# Reshaping an antibody interface with NagR

The binder covers two helical stretches and the adjoining loops on the gntR-type helix-turn-helix domain of NagR, a transcriptional repressor from Bacillus subtilis. This surface mixes hydrophobic side chains with glutamines and glutamates.

Target sequence: IPIYYQIMEQLKTQIKNGELQPDMPLPSEREYAEQFGISRMTVRQALSNLVNEGLLYRLKGRGTFVSKP

Starting antibody Fv: VH: QVQLQQSGPRLVRPSQTLSLTCAISGDSVSLFNALWSWIRQSPSRGLEWLGRTRYKSKWVNDYAVSVKSRITVNPDTSRNQFTLQLNSVTPEDTALYYCARENQILAKGSKPYFDYWGQGTLVTVSS VL: QSALTQPASVSGSPGQSITISCTGTSSDIGANDGVNWYQQHPDKAPKVLLYEVSRRPSGVSSRFSGSKSGNTASLTISGLQAEDQADYHCSSFTDKGTIVFGGGTKLTVL

Predicted starting complex, target first:
Amino acid sequence: IPIYYQIMEQLKTQIKNGELQPDMPLPSEREYAEQFGISRMTVRQALSNLVNEGLLYRLKGRGTFVSKP
Amino acid sequence: QVQLQQSGPRLVRPSQTLSLTCAISGDSVSLFNALWSWIRQSPSRGLEWLGRTRYKSKWVNDYAVSVKSRITVNPDTSRNQFTLQLNSVTPEDTALYYCARENQILAKGSKPYFDYWGQGTLVTVSS
Amino acid sequence: QSALTQPASVSGSPGQSITISCTGTSSDIGANDGVNWYQQHPDKAPKVLLYEVSRRPSGVSSRFSGSKSGNTASLTISGLQAEDQADYHCSSFTDKGTIVFGGGTKLTVL
Repeated sequence: IPIYYQIMEQLKTQIKNGELQPDMPLPSEREYAEQFGISRMTVRQALSNLVNEGLLYRLKGRGTFVSKP
Repeated sequence: QVQLQQSGPRLVRPSQTLSLTCAISGDSVSLFNALWSWIRQSPSRGLEWLGRTRYKSKWVNDYAVSVKSRITVNPDTSRNQFTLQLNSVTPEDTALYYCARENQILAKGSKPYFDYWGQGTLVTVSS
Repeated sequence: QSALTQPASVSGSPGQSITISCTGTSSDIGANDGVNWYQQHPDKAPKVLLYEVSRRPSGVSSRFSGSKSGNTASLTISGLQAEDQADYHCSSFTDKGTIVFGGGTKLTVL
């Protein structure tokens, strides 16, 4: 099972369970990559997919955040 | 359903190595973002975190200062389990031992907490 | 690592509120919001009540609330019920990446 998919599934679960609340800032791509021990491109793939699904949003220069329902 | 099932001997003699196993079902020991810990509990000391293992491009361990020189926590991906080894035990190591999963939400600055615990194994160290 | 200080026991009557304190140092409770509370009934493993000072996992009653100020965290249980009689443990994530626990508090519901 690809790592980017595992990242996506954990984020989705935490959003669904209310552990990640709307407008919470997420770590940067670099911070996640360091935390997980993986490439920044893999993290970017996971986060970008969730932005495209509307579960996350980006503010340029400010980072990635959890969307409102 | 995540479940943690412990096994190992309940009596260990002083100076020997205490070895316990925590088998995981409903989850993988190599689960992304999971941390796997051992905690013990005694009447005199309460709960005491001993150490953890986690996967971060390789397996990484963190140990409590009090046991750092004697402890090893090892993952076993083929059996989906992780183990505790505590060397050179004394009667002060007599305790109820728990394994636990640490969960960490994926938010900035978040710290882990223990969301699933094993059933506990009472280990007596005596001659 | 350093131990966290909790009262050995507290008691209250059904319907009352009680507060359990957990005092540490600037290297643990004062270092971050990695402060957790666990409930433990006799002969059972602990169960998380609160994490990150005040957050409740799914399924935990809103009667349990938490706060911290400086190096002291607090668990408040409102509307005490008989099933709240248990041991309560605080923990903290230290500035060294380790975890420390308090000595535990026995709550008796009278």

Binder residues carry H: or L: for the heavy or light chain, target residues have no prefix, and numbering is sequential along each chain. All structures and outcomes come from computational prediction, not measurement. The starting design is the first lead.

## The heavy-chain loops

Problem: H:F32 touches I3, Q6, I7, Q10 and F36, H:S57 meets G37, H:I105 meets Q14 and E19, and H:A107 skims the loop around M24. Do F to L at position H:32, S to Y at H:57, I to H at H:105 and A to Y at H:107 make a better binder?

Solution: No, a far worse one is predicted. Both tyrosines find contacts, but H:L32 loses I3 and Q6, and H:H105 loses Q14. Poorer coverage of that helix may contribute, though no substitution is isolated.

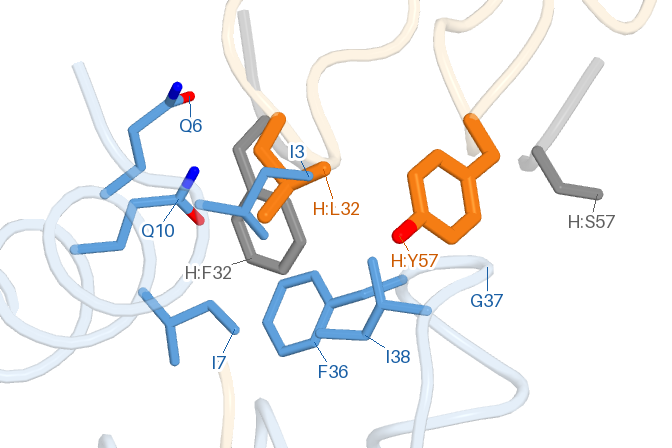
F to L at H:32 and S to Y at H:57 near I7, F36 and G37, with old side chains gray, new ones orange and target residues blue. In every panel, a dashed line is a polar contact in that particular model; the description keeps to bonds found in a majority of the models.

Problem: H:K108 grazes P25, P27 and E31. Does K to P at position H:108 compromise recognition?

Solution: Yes, predicted recognition suffers. Proline rests against L26 and P27, but it restricts the backbone and removes a positive charge near E31, either of which could be costly.

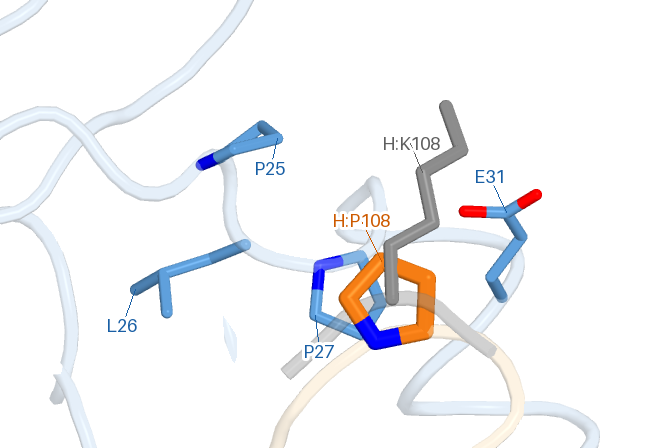
K to P at H:108 near P25, L26, P27 and E31.

Problem: H:L31 brushes Q10, H:N103 brushes Q14 and E19, and H:A107 and H:K108 lie near P27. How do L to S at position H:31, N to V at H:103, A to S at H:107 and K to V at H:108 change binding?

Solution: They probably erode predicted binding. H:V108 meets P27, H:V103 has no stable contact, and H:Y113 loses its hydrogen bond to E19. Fewer polar partners for the target's glutamates may be the reason.

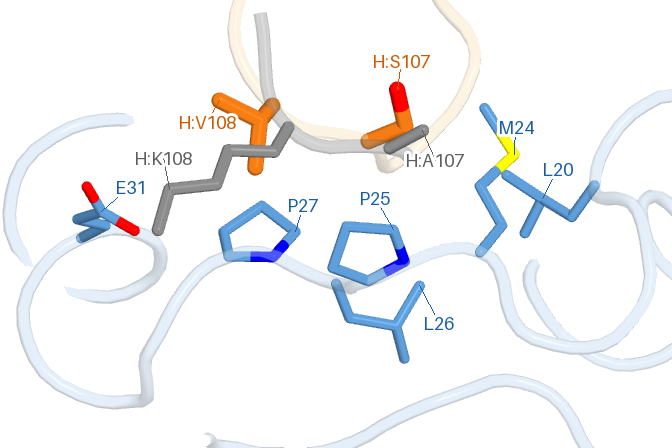
K to V at H:108 and A to S at H:107 near M24, P27 and E31.

Problem: H:K56 hydrogen-bonds to the E34 backbone and touches Q35, while H:N103, H:A107 and H:K108 make only glancing contacts. Does the mutant with K to I at position H:56, N to L at H:103, A to S at H:107 and K to E at H:108 bind more tightly than the current lead?

Solution: No, predicted binding is far weaker. The binder's placement is too uncertain to read contacts, but removing two lysines and adding a glutamate plausibly suits this acidic surface poorly.

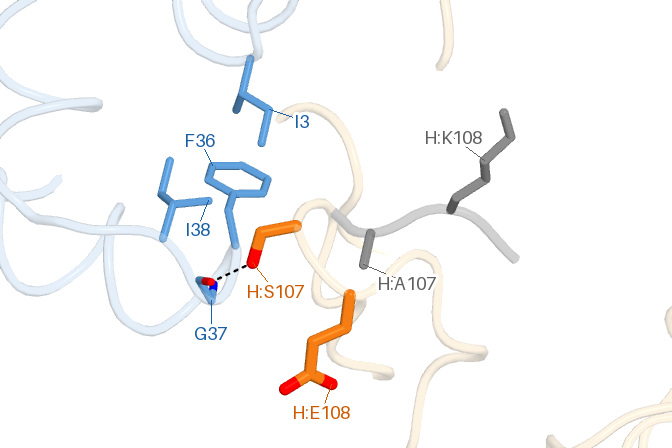
A to S at H:107 and K to E at H:108, with the old binder overlaid on the new pose and I3, F36, G37 and I38 drawn.

## Around Q10 and Q14

Problem: H:L35 has no stable target contact, and H:N103 grazes Q14 and E19. Do L to Q at position H:35 and N to Y at H:103 make a better binder?

Solution: Yes, the prediction improves, and this mutant becomes the current lead. H:Y103 hydrogen-bonds to Q10 and Q14, while H:Q35 makes no lasting contact. Tyrosine's longer reach toward both amides is a likely reason, although the substitutions are not separated.

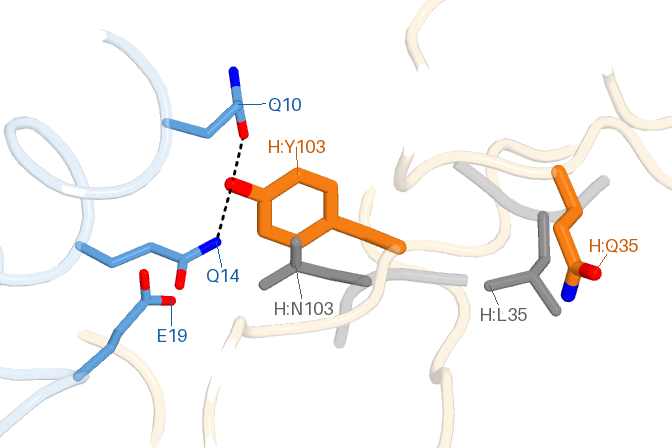
N to Y at H:103 and L to Q at H:35, with Q10, Q14 and E19.

Problem: H:L31 now leans on Q10, and H:Y103 bonds to Q10 and Q14. Do L to S at position H:31 and Y to L at H:103 compromise recognition?

Solution: No, predicted recognition is about the same, and the lead stays. Serine leaves Q10, and leucine cannot make tyrosine's hydrogen bonds. Either both changes matter little or their effects cancel.

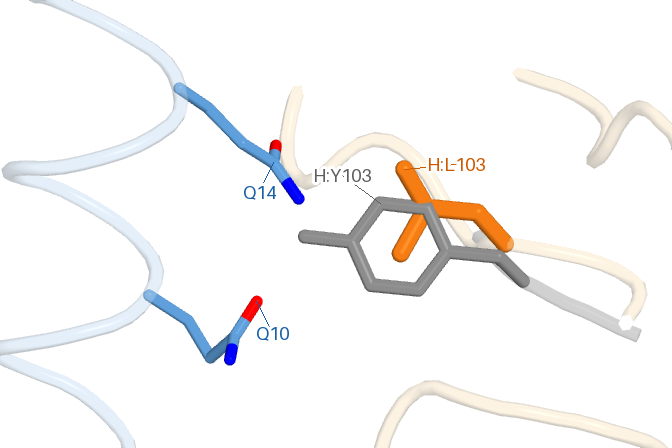
Y to L at H:103 beside Q10 and Q14.

Problem: H:K56 bonds to the E34 backbone and touches F36 and G37, while H:Y103 engages Q10 and Q14. How do K to I at position H:56 and Y to N at H:103 change binding?

Solution: They erode predicted binding. H:I56 keeps only F36, and H:N103 bonds to E19 instead of the glutamines. Lost hydrogen bonds at either site could be responsible.

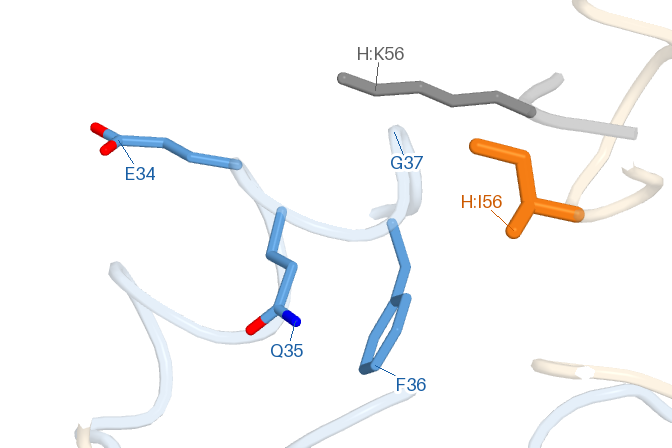
K to I at H:56 beside E34, Q35, F36 and G37.

Problem: H:L31 rests against Q10. With L to S at position H:31 alone, does the mutant bind more tightly than the current lead?

Solution: Yes, it is predicted to bind more tightly and takes over as lead. Serine has no stable contact, but H:F32 gains I3 and H:K108 gains a backbone hydrogen bond with P25, perhaps through a small shift in seating. Since the earlier mutant with H:S31 and H:L103 shows no gain, tyrosine appears preferable at H:103.

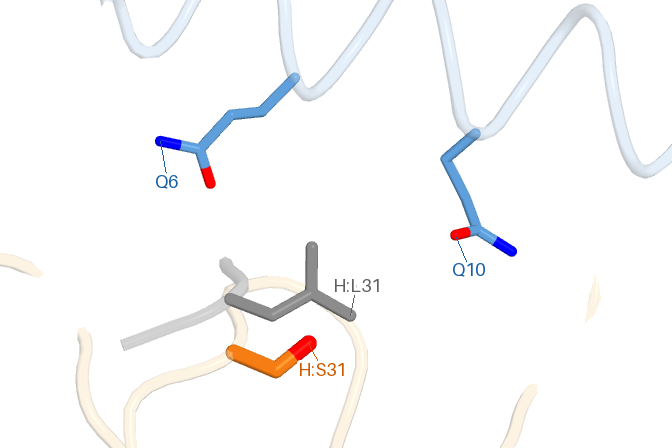
L to S at H:31 near Q6 and Q10.

## CDR-L1 and the middle of CDR-H3

Problem: L:A31 makes no lasting target contact. Does A to G at position L:31 make a better binder?

Solution: No, a slightly worse one is predicted. Glycine makes no lasting contact either. H:L106 loses F36, but the contacts offer no direct explanation.

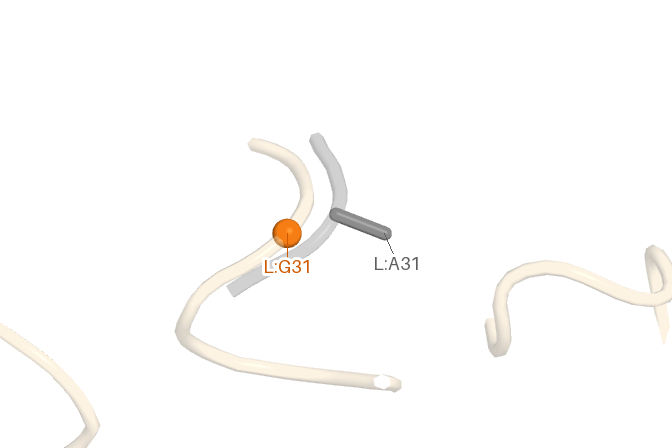
A to G at L:31, with no target residue close enough to draw.

Problem: H:Q104 bonds to Q14 through its backbone. Does Q to L at position H:104 compromise recognition?

Solution: No, predicted recognition is essentially unaffected, and the lead is unchanged. Leucine keeps that bond and adds contact with F36. The swap is probably tolerated because the bond needs no particular side chain.

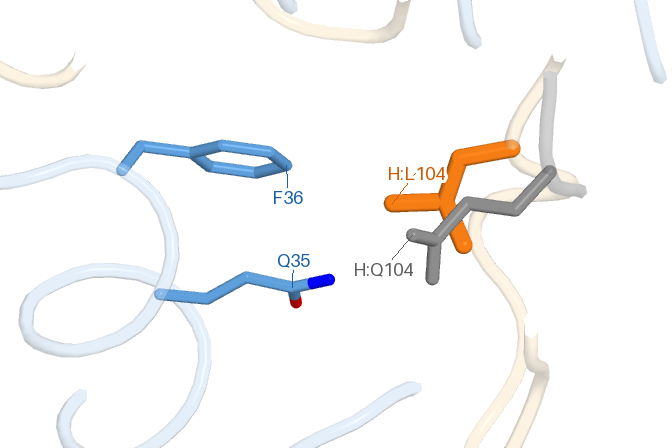
Q to L at H:104 near Q35 and F36.

Problem: H:L106 nestles among Q10, L11, Q14, Y32 and F36, with backbone hydrogen bonds to Q14 and Y32. How does L to W at position H:106 change binding?

Solution: It erodes modelled binding. Tryptophan keeps the backbone bonds and reaches Q35, but gives up close packing with Q10 and Q14. Its ring is probably too bulky to sit as leucine does.

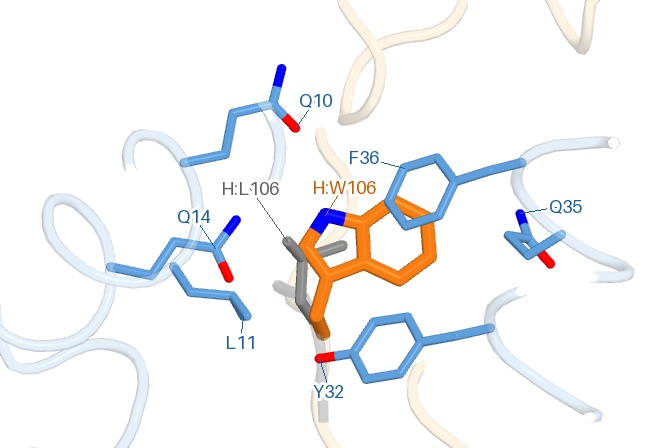
L to W at H:106 among Q10, L11, Q14, Y32, Q35 and F36.

## The CDR-H1 rim

Problem: H:S30, H:S31, H:A34 and L:G97 all lack stable target contacts. Does the mutant with S to T at position H:30, S to L at H:31, A to V at H:34 and G to N at L:97 bind more tightly than the current lead?

Solution: No, computed binding is weaker. Of the new residues, only H:L31 reaches the target, at Q10. H:F32 loses I3 and H:K108 loses L26, but no single cause stands out.

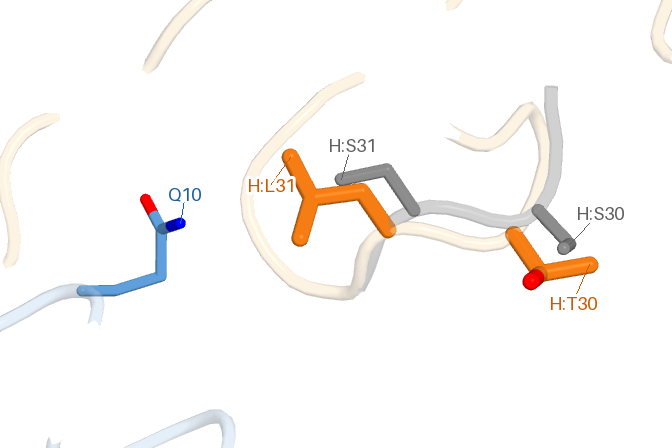
S to L at H:31 and S to T at H:30, with Q10.

Problem: Neither H:S31 nor L:A31 holds a target contact. Do S to L at position H:31 and A to G at L:31 make a better binder?

Solution: No, the prediction is slightly worse. H:L31 meets Q10 and H:N33 bonds to it, while H:Y103 loses its bond to E19. The glycine alone fares similarly, so leucine seems to matter little here.

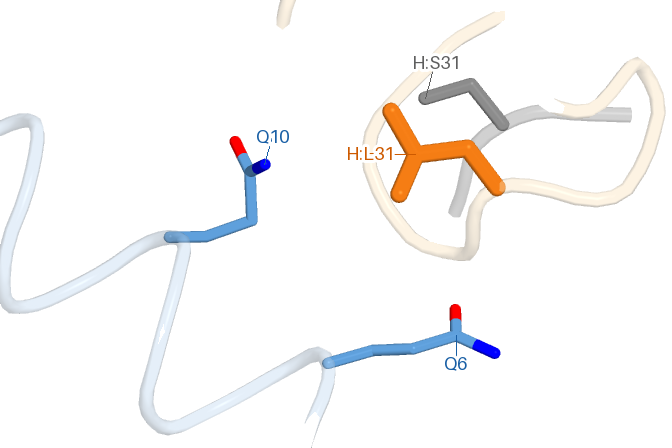
S to L at H:31 near Q6 and Q10.

Problem: H:E102, like H:S31, H:A34 and L:G97, has no lasting target contact. Do S to L at position H:31, A to V at H:34, E to L at H:102 and G to N at L:97 compromise recognition?

Solution: No, predicted recognition holds about level, and the lead stays. Again only H:L31 among them touches the target, at Q10. This improves on the related H:T30 mutant, so keeping H:S30 or adding H:L102 may help indirectly.

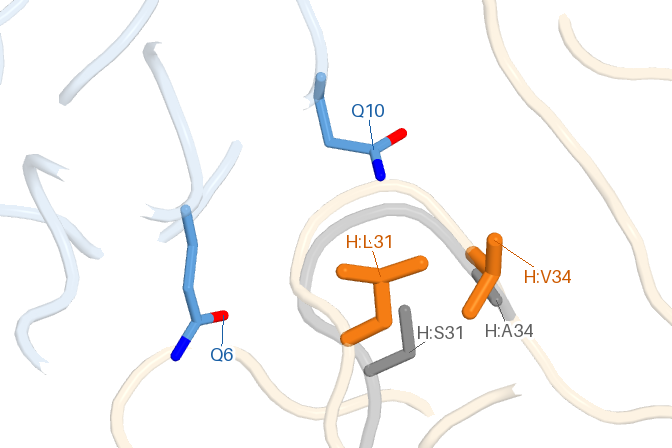
S to L at H:31 and A to V at H:34, with Q6 and Q10.

## The flanks of CDR-H3 and neighbouring loops

Problem: H:K108 lies along P25, L26 and P27, with a backbone bond to P25 and a salt bridge to E31. How does K to W at position H:108 change binding?

Solution: It sharply erodes predicted binding. Tryptophan touches P27, E31 and Q35, but the salt bridge and backbone bond disappear. Bulk apparently cannot replace them.

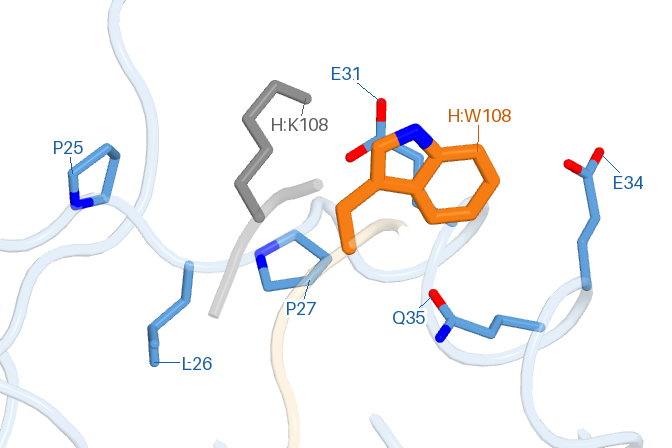
K to W at H:108 near P25, P27, E31 and Q35.

Problem: H:Y103 bonds to Q14 and E19, and H:K108 to P25 and E31. Does the mutant with Y to L at position H:103 and K to P at H:108 bind more tightly than the current lead?

Solution: No, much weaker binding is expected. Leucine only skims Q10, Q14 and E19, and proline keeps just P27. Losing polar anchors at both sites probably compounds the cost.

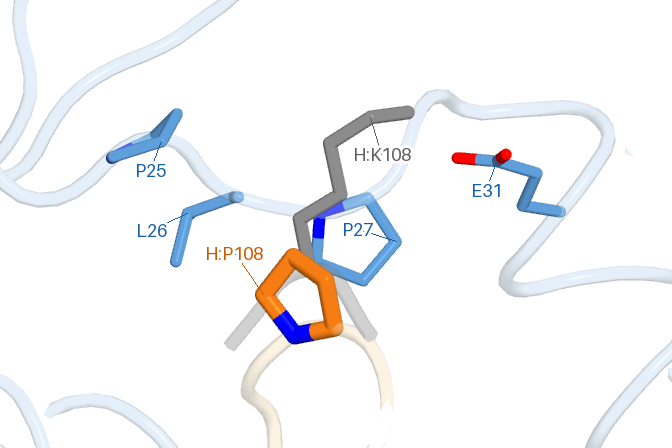
K to P at H:108 beside P25, L26, P27 and E31.

Problem: H:S31, H:E102, L:A31 and L:G97 make no stable target contacts. Do S to L at position H:31, E to L at H:102, A to G at L:31 and G to N at L:97 make a better binder?

Solution: Yes, a slightly better one is predicted, and it becomes the current lead. H:L31 meets Q10, H:N33 regains Q10 and F36, and H:F32 trades I3 for I38. The H:31 and L:31 substitutions by themselves fare slightly worse, so H:L102, L:N97 or both seem to help, though neither has a target contact to explain it.

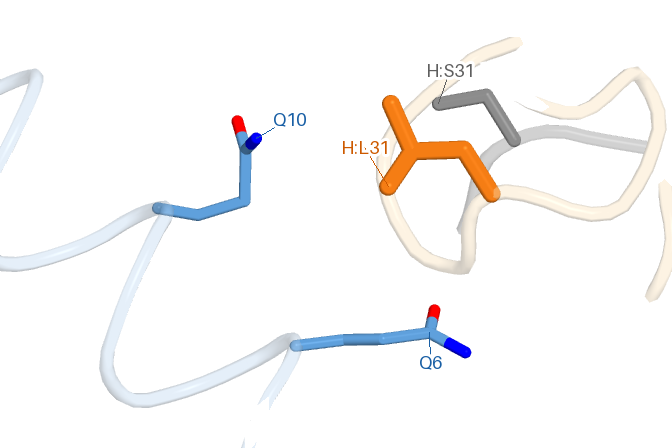
S to L at H:31 beside Q6 and Q10.

## The whole interface

This last lead is the best design overall, with a confidently modelled interface and a far better prediction than the start. It carries L to Q at H:35, E to L at H:102, N to Y at H:103, A to G at L:31 and G to N at L:97, while H:31 is leucine once more.

Final sequence: VH: QVQLQQSGPRLVRPSQTLSLTCAISGDSVSLFNAQWSWIRQSPSRGLEWLGRTRYKSKWVNDYAVSVKSRITVNPDTSRNQFTLQLNSVTPEDTALYYCARLYQILAKGSKPYFDYWGQGTLVTVSS VL: QSALTQPASVSGSPGQSITISCTGTSSDIGGNDGVNWYQQHPDKAPKVLLYEVSRRPSGVSSRFSGSKSGNTASLTISGLQAEDQADYHCSSFTDKNTIVFGGGTKLTVL

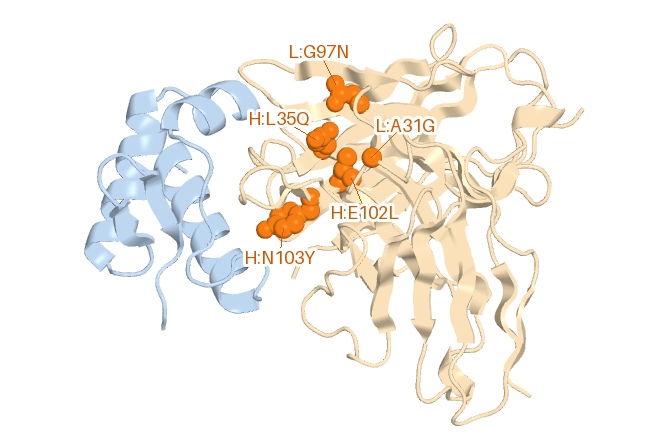
The final complex, with the target pale blue, the binder pale orange and side chains that differ from the start as orange spheres.

The predictions favor a heavy-chain interface with a hydrophobic centre: aromatic H:F32 over I7 and F36, and a leucine-sized side chain at H:106 against L11, Y32 and F36. Around it they favor polar partners, especially tyrosine at H:103 for Q10 and Q14 and lysine at H:108 for E31. The best design also keeps hydrogen bonds from H:N33 to Q10, H:K56 to the E34 backbone and H:Y113 to E19, though none is tested alone. H:104 tolerates leucine, and the preference at H:31 appears to depend on the other substitutions. The predictions argue against tryptophan at H:106, and most consistently against giving up the lysine at H:108.